Engineer: How does a nanobody grip a patch of helices and loops where greasy side chains lie among charged ones? The greasy groups want covering, while the charges need water or a polar partner. The target is the Rho-GAP domain of Rho GTPase-activating protein 190 from Drosophila melanogaster.

Target sequence: AQFGKLMITSEQGEIPIFLNKCVEFIEKEGLDSEGIYRVPGSRAHVDMLFQRFEEDTNTEIDALDIPVNAVATALKDFFSKRLPPLFSKDIIKELEEIAGSRGVGNSKLNVEVKTDRSCRLIALKSLLQKLPPINFAILKYIFQHFVHVSDNSKLNSMDSKNLAICWWPTLIPIDFTDMGHFEQLRPYLEDIVQTMIDQFPYLF

Starting nanobody: QVQLVESGGGLVQPRGSLRLSCAASGFVSAIDFVSWYRQAPGKEREMVSTIWLARGSTNYSDSVKGRFTISRDNAKNTVYLHMNSLKPEDTAVYYCNAYYLDKQPWGQGTQVTVSS

Modelled complex:
């Protein structure tokens, strides 16, 4: 019943079977799909995919004859609903500090740090190395896929910026009680996800 | 695109209760979270509560913690704000807002008045 925790061994390490099957399908059938991950699939198809996979974890997505956008939507739902958060509360705080270097840049790191992308990149690499190995493998696997999607952006319109806009809330859901804090952080959270795609070889 | 329609506002006595609804239509499966905001006359708009639709996690401003509850009904694509123990200070126009890709559509607002 908790198929989100069923794993297989990949080149990136152990990853969930559902993640692997969705990504392989999209790599095969969806890299040229306009607006992949931005255009939502129907809830009926998404629910059917989850139901079939719950019944049989060896389900072949090809055999279900569902649109690629439904598989993409199901994958986002998997990260949000079925997979434990990849970032712990402490790590999300560190991401917020990296993201809000201008607004959170600590008194000792003052003005020069808040605009320095190199410092943010180094901090991000260090933060990713703190992840549990399984979480790191999952991130590496999905971000390698995002690199492939963005490499096809001339066909699908989904460059690294667009992917980051679509995926940051799924990957880094922050707590906020203040619209000003949220609006200050949002562009930096988008930048963090975009950086993980654009600097994939350095960060992973 | 996503459209949001609020309803359920009205006049209520102190310590009373009210339920606001925010009905979403359009590309609702793409909404990441829905927030309630409020704006009293002469004051800046402030966030009241947020619900992340996929996870169901919620947060609240300090001024409403323990009195208000945000919830959702996925079958109706509707988010609710259950307001209990209402105070005159809760008098405001209440707006819902969705985070939808790179956009943040707003509803038109619903008036809540708590008479002293």
């Amino acid at each position: 019943a908790q198929f989100g925790k069923l794993m297989i061994t990949s080149e990136q390490g152990e990853i969930p079977i559902f993640l692997n099957k969705c990504v392989e399908f999209i790599e095969k059938e969806g890299l040229d799909s306009e607006g992949i991950y931005r255009v939502p699939g129907s809830r009926a198809h998404v629910d059917m995919l989850f139901q079939r996979f719950e019944e049989d974890t060896n389900t072949e997505i090809d055999a279900l004859d569902i649109p690629v956008n439904a598989v993409a939507t199901a994958l986002k739902d998997f990260f949000s609903k079925r997979l434990p958060p990849l970032f712990s509360k402490d790590i999300i705080k560190e991401l917020e500090e990296i993201a809000g270097s201008r607004g959170v840049g600590n008194s000792k790191l003052n003005v020069e740090v808040k605009t320095d992308r190199s410092c943010r990149l180094i901090a991000l690499k260090s933060l990713l190395q703190k992840l549990p190995p399984i979480n790191f493998a999952i991130l590496k696997y999905i971000f390698q896929h995002f690199v492939h999607v963005s490499d096809n952006s001339k066909l699908n319109s989904m460059d690294s910026k667009n992917l980051a806009i679509c995926w940051w809330p799924t990957l880094i859901p922050i707590d906020f009680t203040d619209m000003g804090h949220f609006e200050q952080l949002r562009p930096y959270l988008e930048d963090i996800v975009q950086t993980m795609i654009d600097q994939f070889p350095y960060l992973f | 695109q996503v459209q949001l329609v609020e309803s359920g506002g009205g006049l209520v006595q102190p310590r009373g209760s009210l339920r606001l609804s925010c009905a979403a239509s359009g590309f609702v499966s793409a909404i990441d979270f829905v927030s309630w905001y409020r704006q009293a006359p002469g004051k800046e708009r402030e966030m009241v509560s947020t619900i992340w639709l996929a996870r169901g996690s919620t947060n609240y401003s300090d001024s409403v913690k323990g009195r208000f509850t945000i919830s959702r009904d996925n079958a109706k694509n509707t988010v609710y704000l259950h307001m209990n123990s209402l105070k005159p200070e809760d008098t405001a126009v209440y707006y819902c807002n969705a985070y939808y890709l790179d956009k943040q559509p707003w509803g038109q607002g619903t008036q809540v008045t708590v008479s002293s």

Analyst: Every structure and outcome here is a computational prediction, and none comes from an assay. Numbering runs sequentially along each chain, with no antibody scheme. The starting nanobody has no reliably modelled position on the target. We compare each mutant with the parent, meaning the best design up to that point.

Engineer: What does D102L do in the binder's CDR3?

Analyst: Predicted affinity increases, and this mutant becomes the parent. The complex now has a credible pose, with Leu102 resting against the target's Arg38. Arginine has a hydrocarbon stem beneath its charged tip, so leucine is a reasonable neighbour. With no dependable earlier pose, though, we cannot say what Asp102 was doing or whether this contact explains the gain.

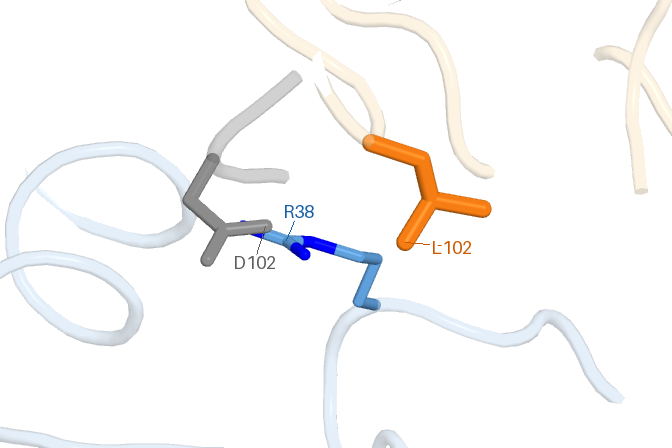
D102L is shown beside the target's Arg38, with the old binder laid onto the new pose, the old side chain gray, the new one orange and target residues blue. Dashes in these pictures mark polar contacts in a single prediction; a bond that most other predictions lack is treated as absent in the text.

Engineer: And T50I, in CDR2?

Analyst: Predicted affinity decreases sharply. The parent's Thr50 lies against the target's Phe176, whereas the mutant cannot be placed with confidence. Isoleucine trades the hydroxyl for more hydrocarbon, which would seem to suit a phenyl ring. The old contact does not explain the loss.

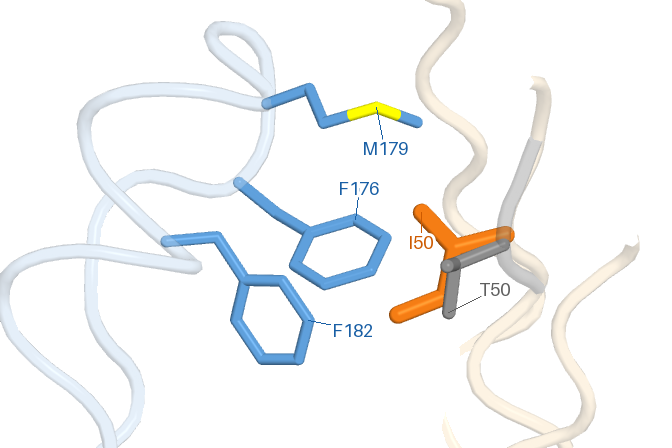
T50I is laid onto the parent's pose near the target's Phe176, Met179 and Phe182.

Engineer: How does Y99F fare in CDR3?

Analyst: It brings a large decrease in predicted affinity, and the pose becomes uncertain. The binder's Tyr99 leans on the target's Arg186 and hydrogen bonds to Glu190. Phenylalanine keeps the ring but lacks the hydroxyl, which suggests that the hydrogen bond helps hold this loop in place.

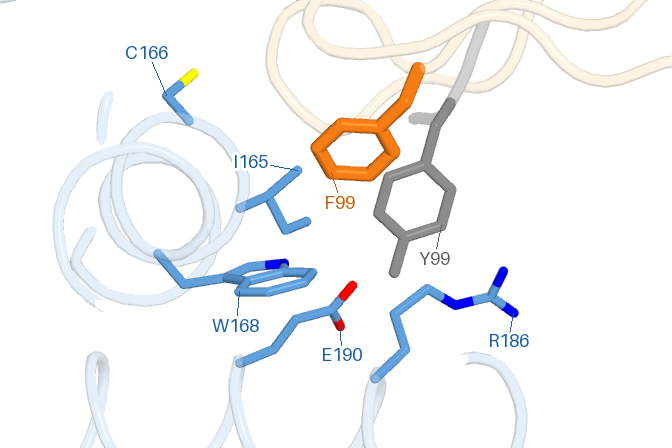
Y99F is overlaid on the parent's pose with the target's Ile165, Trp168, Arg186 and Glu190.

Engineer: What about N59L, in CDR2?

Analyst: Predicted affinity decreases steeply, leaving no trustworthy pose. The binder's Asn59 hydrogen bonds to the backbone of the target's Phe176 and touches both that residue and Met179. A leucine side chain cannot make the bond, and in this parent its extra hydrocarbon apparently does not compensate.

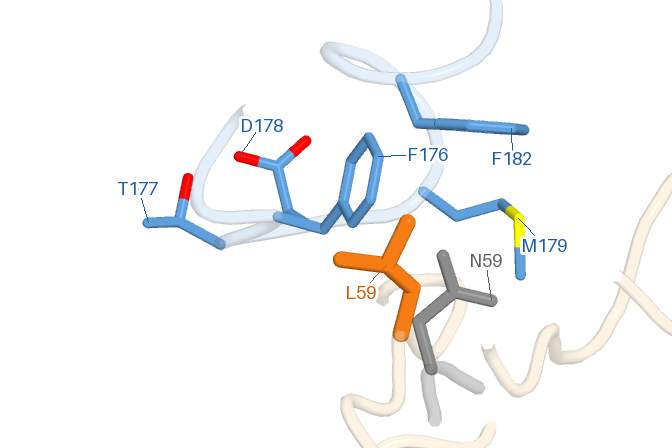
N59L is shown with the target's loop from Phe176 to Asp178, plus Met179 and Phe182.

Engineer: Does the smaller valine of N59V behave differently?

Analyst: No, predicted affinity again decreases greatly, and the binding arrangement is unresolved. Valine also has no group to bond with the target's Phe176 backbone, so leucine's size alone is unlikely to be the trouble.

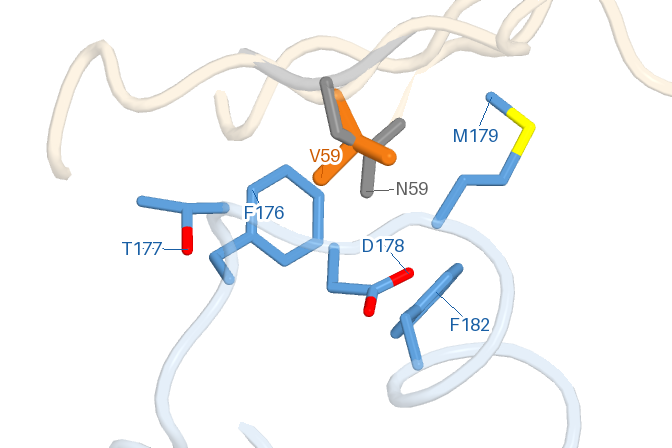
N59V is laid onto the parent's pose beside the target's Phe176, Asp178, Met179 and Phe182.

Engineer: What happens with Y100R in CDR3?

Analyst: There is a large decrease in predicted affinity. The binder's Tyr100 only grazes the target's Arg38, yet replacing it leaves the model unsure where the nanobody sits. A new positive charge near Arg38 could be repelled, or the ring may support the loop's shape. So faint a contact cannot settle the cause.

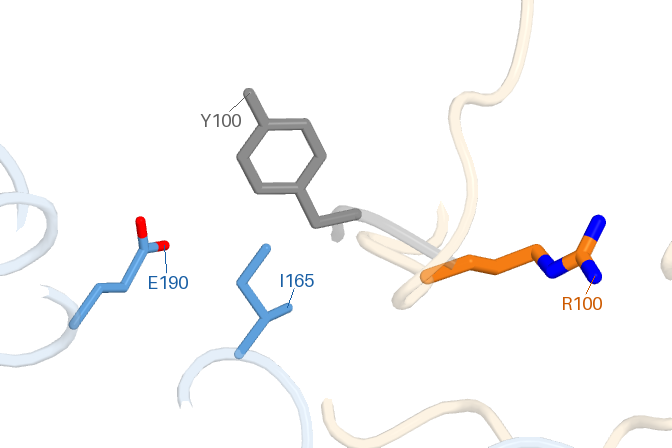
Y100R is overlaid on the parent's pose with the target's Ile165 and Glu190.

Engineer: And T50V, which keeps threonine's shape?

Analyst: Predicted affinity decreases heavily, with no reliable pose. Valine swaps the hydroxyl of the binder's Thr50 for a methyl, so bulk against the target's Phe176 is a poor explanation. The hydroxyl may matter in this parent, although it makes no modelled hydrogen bond to the target.

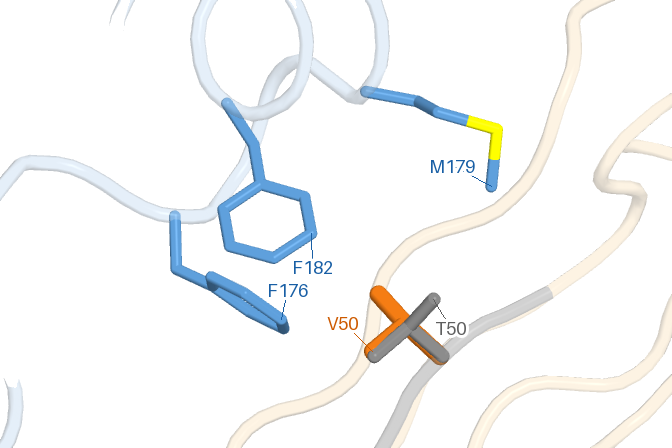
T50V is laid onto the parent's pose near the target's Phe176, Met179 and Phe182.

Engineer: Suppose T50I, Y99F and Y100M come together?

Analyst: Predicted affinity decreases by a wide margin, and again the binder has no clear placement. The edits alter its contacts with the target's Phe176 and Arg38 and remove the hydroxyl that bonds to Glu190. T50I and Y99F are each damaging alone, so we learn nothing separate about Met100.

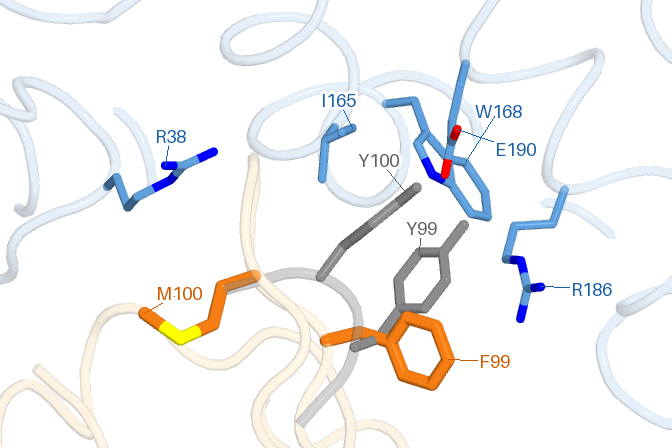
Y99F and Y100M are overlaid on the parent's pose with the target's Arg38, Ile165, Trp168, Arg186 and Glu190.

Engineer: N59Q retains an amide. How does it do?

Analyst: A large decrease in predicted affinity follows, and the pose is in doubt. Glutamine is a methylene longer than the binder's Asn59, which may misplace the amide relative to the target's Phe176 backbone. Keeping the functional group is not enough here.

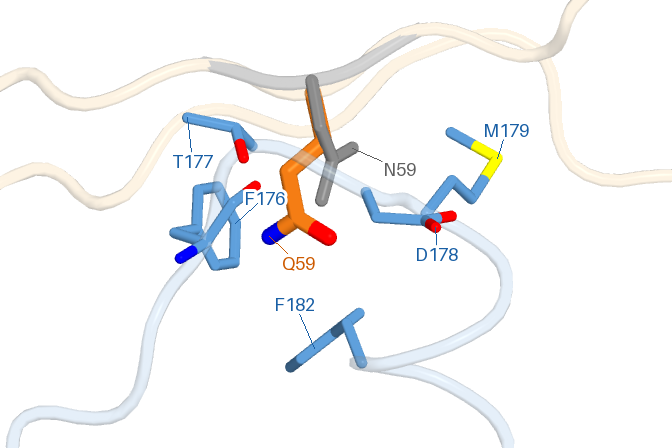
N59Q is laid onto the parent's pose beside the target's Phe176, Asp178, Met179 and Phe182.

Engineer: What does R55W do in CDR2?

Analyst: Predicted affinity decreases sharply. The binder's Arg55 rests on the target's Pro173, while the tryptophan mutant finds no convincing position. Aromatic rings often stack well on proline, so that contact does not account for the result. The charge or flexibility of arginine may suit this acidic target loop better.

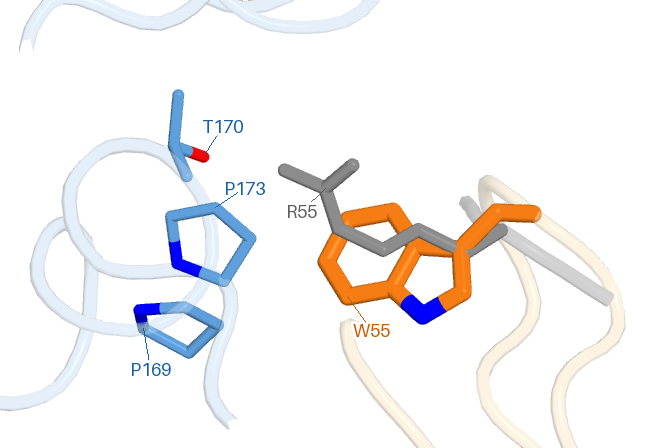
R55W is overlaid on the parent's pose near the target's Pro169, Thr170 and Pro173.

Engineer: And a larger ring, with Y99W?

Analyst: That too decreases predicted affinity greatly and leaves the pose unsettled. Tryptophan can donate a hydrogen bond, but from a different place than tyrosine does. Together with Y99F, this suggests that the binder needs both a ring against the target's Arg186 and a donor positioned for Glu190.

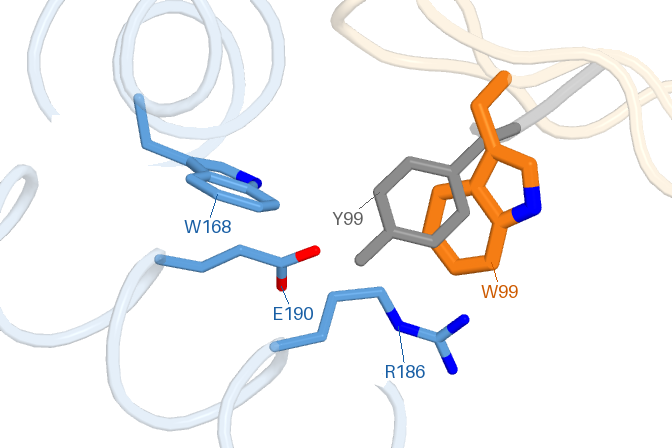
Y99W is laid onto the parent's pose with the target's Trp168, Arg186 and Glu190.

Engineer: What comes of L101G in CDR3?

Analyst: Predicted affinity increases, making this the new parent. The binder's Leu101 sits against the target's Arg38, whereas Gly101 only brushes Arg38, Asn162, Ile165 and Cys166. Such light contacts hardly explain a gain. Removing the side chain may relieve crowding, or let the backbone bend so that the loop settles closer to the target's helix.

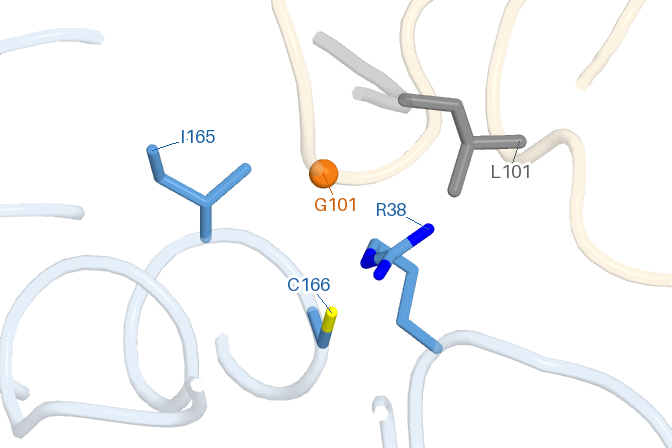
L101G is shown with the target's Arg38, Ile165 and Cys166.

Engineer: How does T50L fare on this parent?

Analyst: Predicted affinity decreases, so the parent stays. The binder's Leu50 keeps threonine's contact with the target's Phe176 and also reaches Phe182, but the surroundings shift. The binder's Tyr37 gains packing and a hydrogen bond with the target's Glu183, and its Trp52 trades the target's Pro173 for Trp168. Its Phe33 loses the target's Pro169 and Phe176. Those losses may outweigh the added packing.

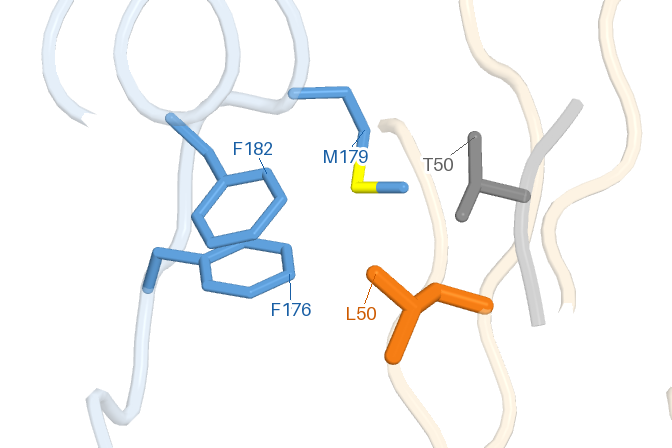
T50L is shown among the target's Phe176, Met179 and Phe182.

Engineer: And N59L again, now with Gly101 present?

Analyst: This time predicted affinity increases greatly, and the mutant takes over as parent. The binder's Leu59 gives up the backbone hydrogen bond and the Met179 contact, and lies against the target's Phe176, Asp178 and Phe182. The binder's Arg55 gains a salt bridge to the target's Asp175 and a hydrogen bond to the Pro173 backbone, and its Leu102 meets the target's Lys161. Meanwhile the binder's Phe33, Thr50 and Ser57 all leave Phe176.

The two N59L mutants differ only at position 101, in another loop. Glycine there perhaps allows a seating in which leucine can cover the target's aromatic rings. An edit's value can reverse with its background.

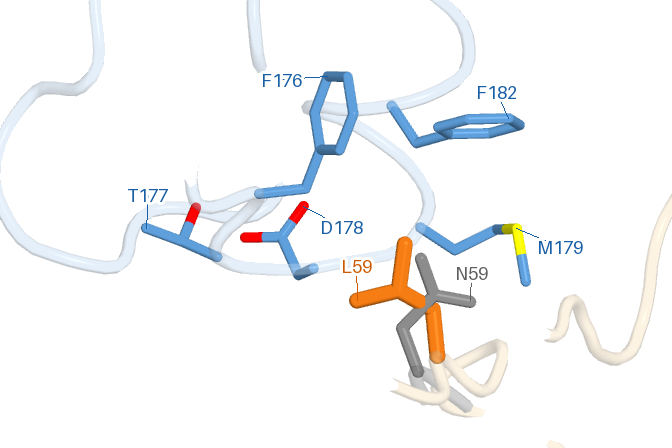
N59L is shown on the Gly101 parent with the target's Phe176, Asp178, Met179 and Phe182.

Engineer: What about S29D in CDR1, together with T50L and L102D?

Analyst: The combination increases predicted affinity and is carried forward. The binder's Ser29 only skims the target's Pro40, while Asp29 packs against it and forms a salt bridge with Arg43. Leu50 contacts the target's Phe182, as Thr50 does in the parent. The binder's Leu102 touches the target's Lys161, Asn162 and Ile165, with a backbone hydrogen bond to Asn162; Asp102 touches and hydrogen bonds to Asn162 alone. Elsewhere, the binder's Met47 loses the target's Phe182, and its Tyr99 stops packing against Trp168.

The salt bridge is a plausible contributor, but no edit is isolated on this parent. We cannot tell whether Leu50 or the restored Asp102 helps or is merely tolerated.

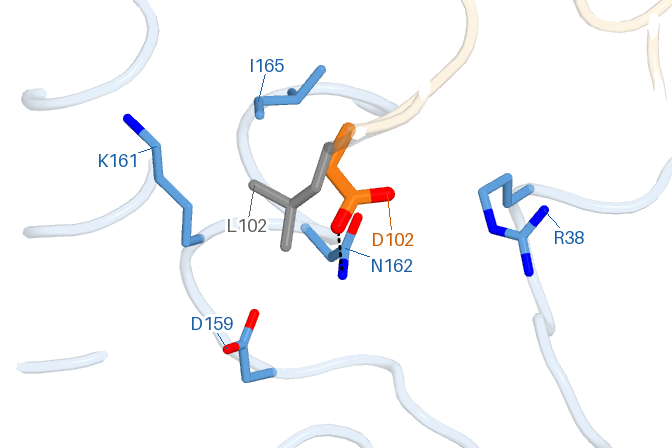
L102D is shown with the target's Arg38, Asp159, Lys161, Asn162 and Ile165.

Engineer: Which design is best overall?

Analyst: That last mutant, which carries S29D, T50L, N59L and L101G, with position 102 back at its original aspartate. Its predicted affinity is far above that of the start, and its interface is modelled with confidence.

Final sequence: QVQLVESGGGLVQPRGSLRLSCAASGFVDAIDFVSWYRQAPGKEREMVSLIWLARGSTLYSDSVKGRFTISRDNAKNTVYLHMNSLKPEDTAVYYCNAYYGDKQPWGQGTQVTVSS

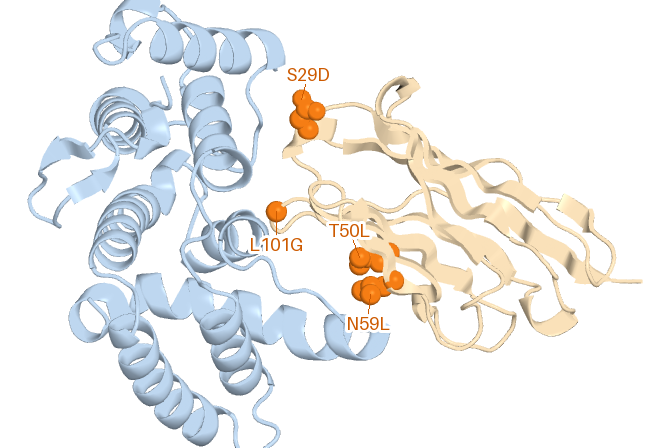
The whole final complex is shown with the target pale blue, the binder pale orange and the side chains that differ from the start as orange spheres.

Engineer: So what does this target want from a binder?

Analyst: The predictions favor hydrophobic cover for the target's Trp168, Pro169, Pro173, Phe176, Met179 and Phe182, supplied by the binder's Phe33, Met47, Leu50, Trp52 and Leu59. Leucine at 59 is favored only with glycine at 101, and leucine at 50 appears in an improved design only alongside other edits.

Around that patch, they favor matched polar partners. The binder's Tyr99 hydrogen bonds to the target's Glu190 and Trp168 while resting on Ile165 and Arg186. Its Arg55 pairs with the target's Asp175, and its Tyr100 packs and hydrogen bonds with Arg38. Asp29 meets the target's Arg43, beside the binder's Phe27 and Ala30 on Pro40, and Asp102 meets the target's Asn162, though neither aspartate's benefit is established separately.

On the backgrounds tried, the predictions argue against phenylalanine or tryptophan at binder position 99, arginine at 100, tryptophan at 55, isoleucine or valine at 50, and valine or glutamine at 59. They favor adding hydrocarbon only where the surrounding loops appear able to accommodate it.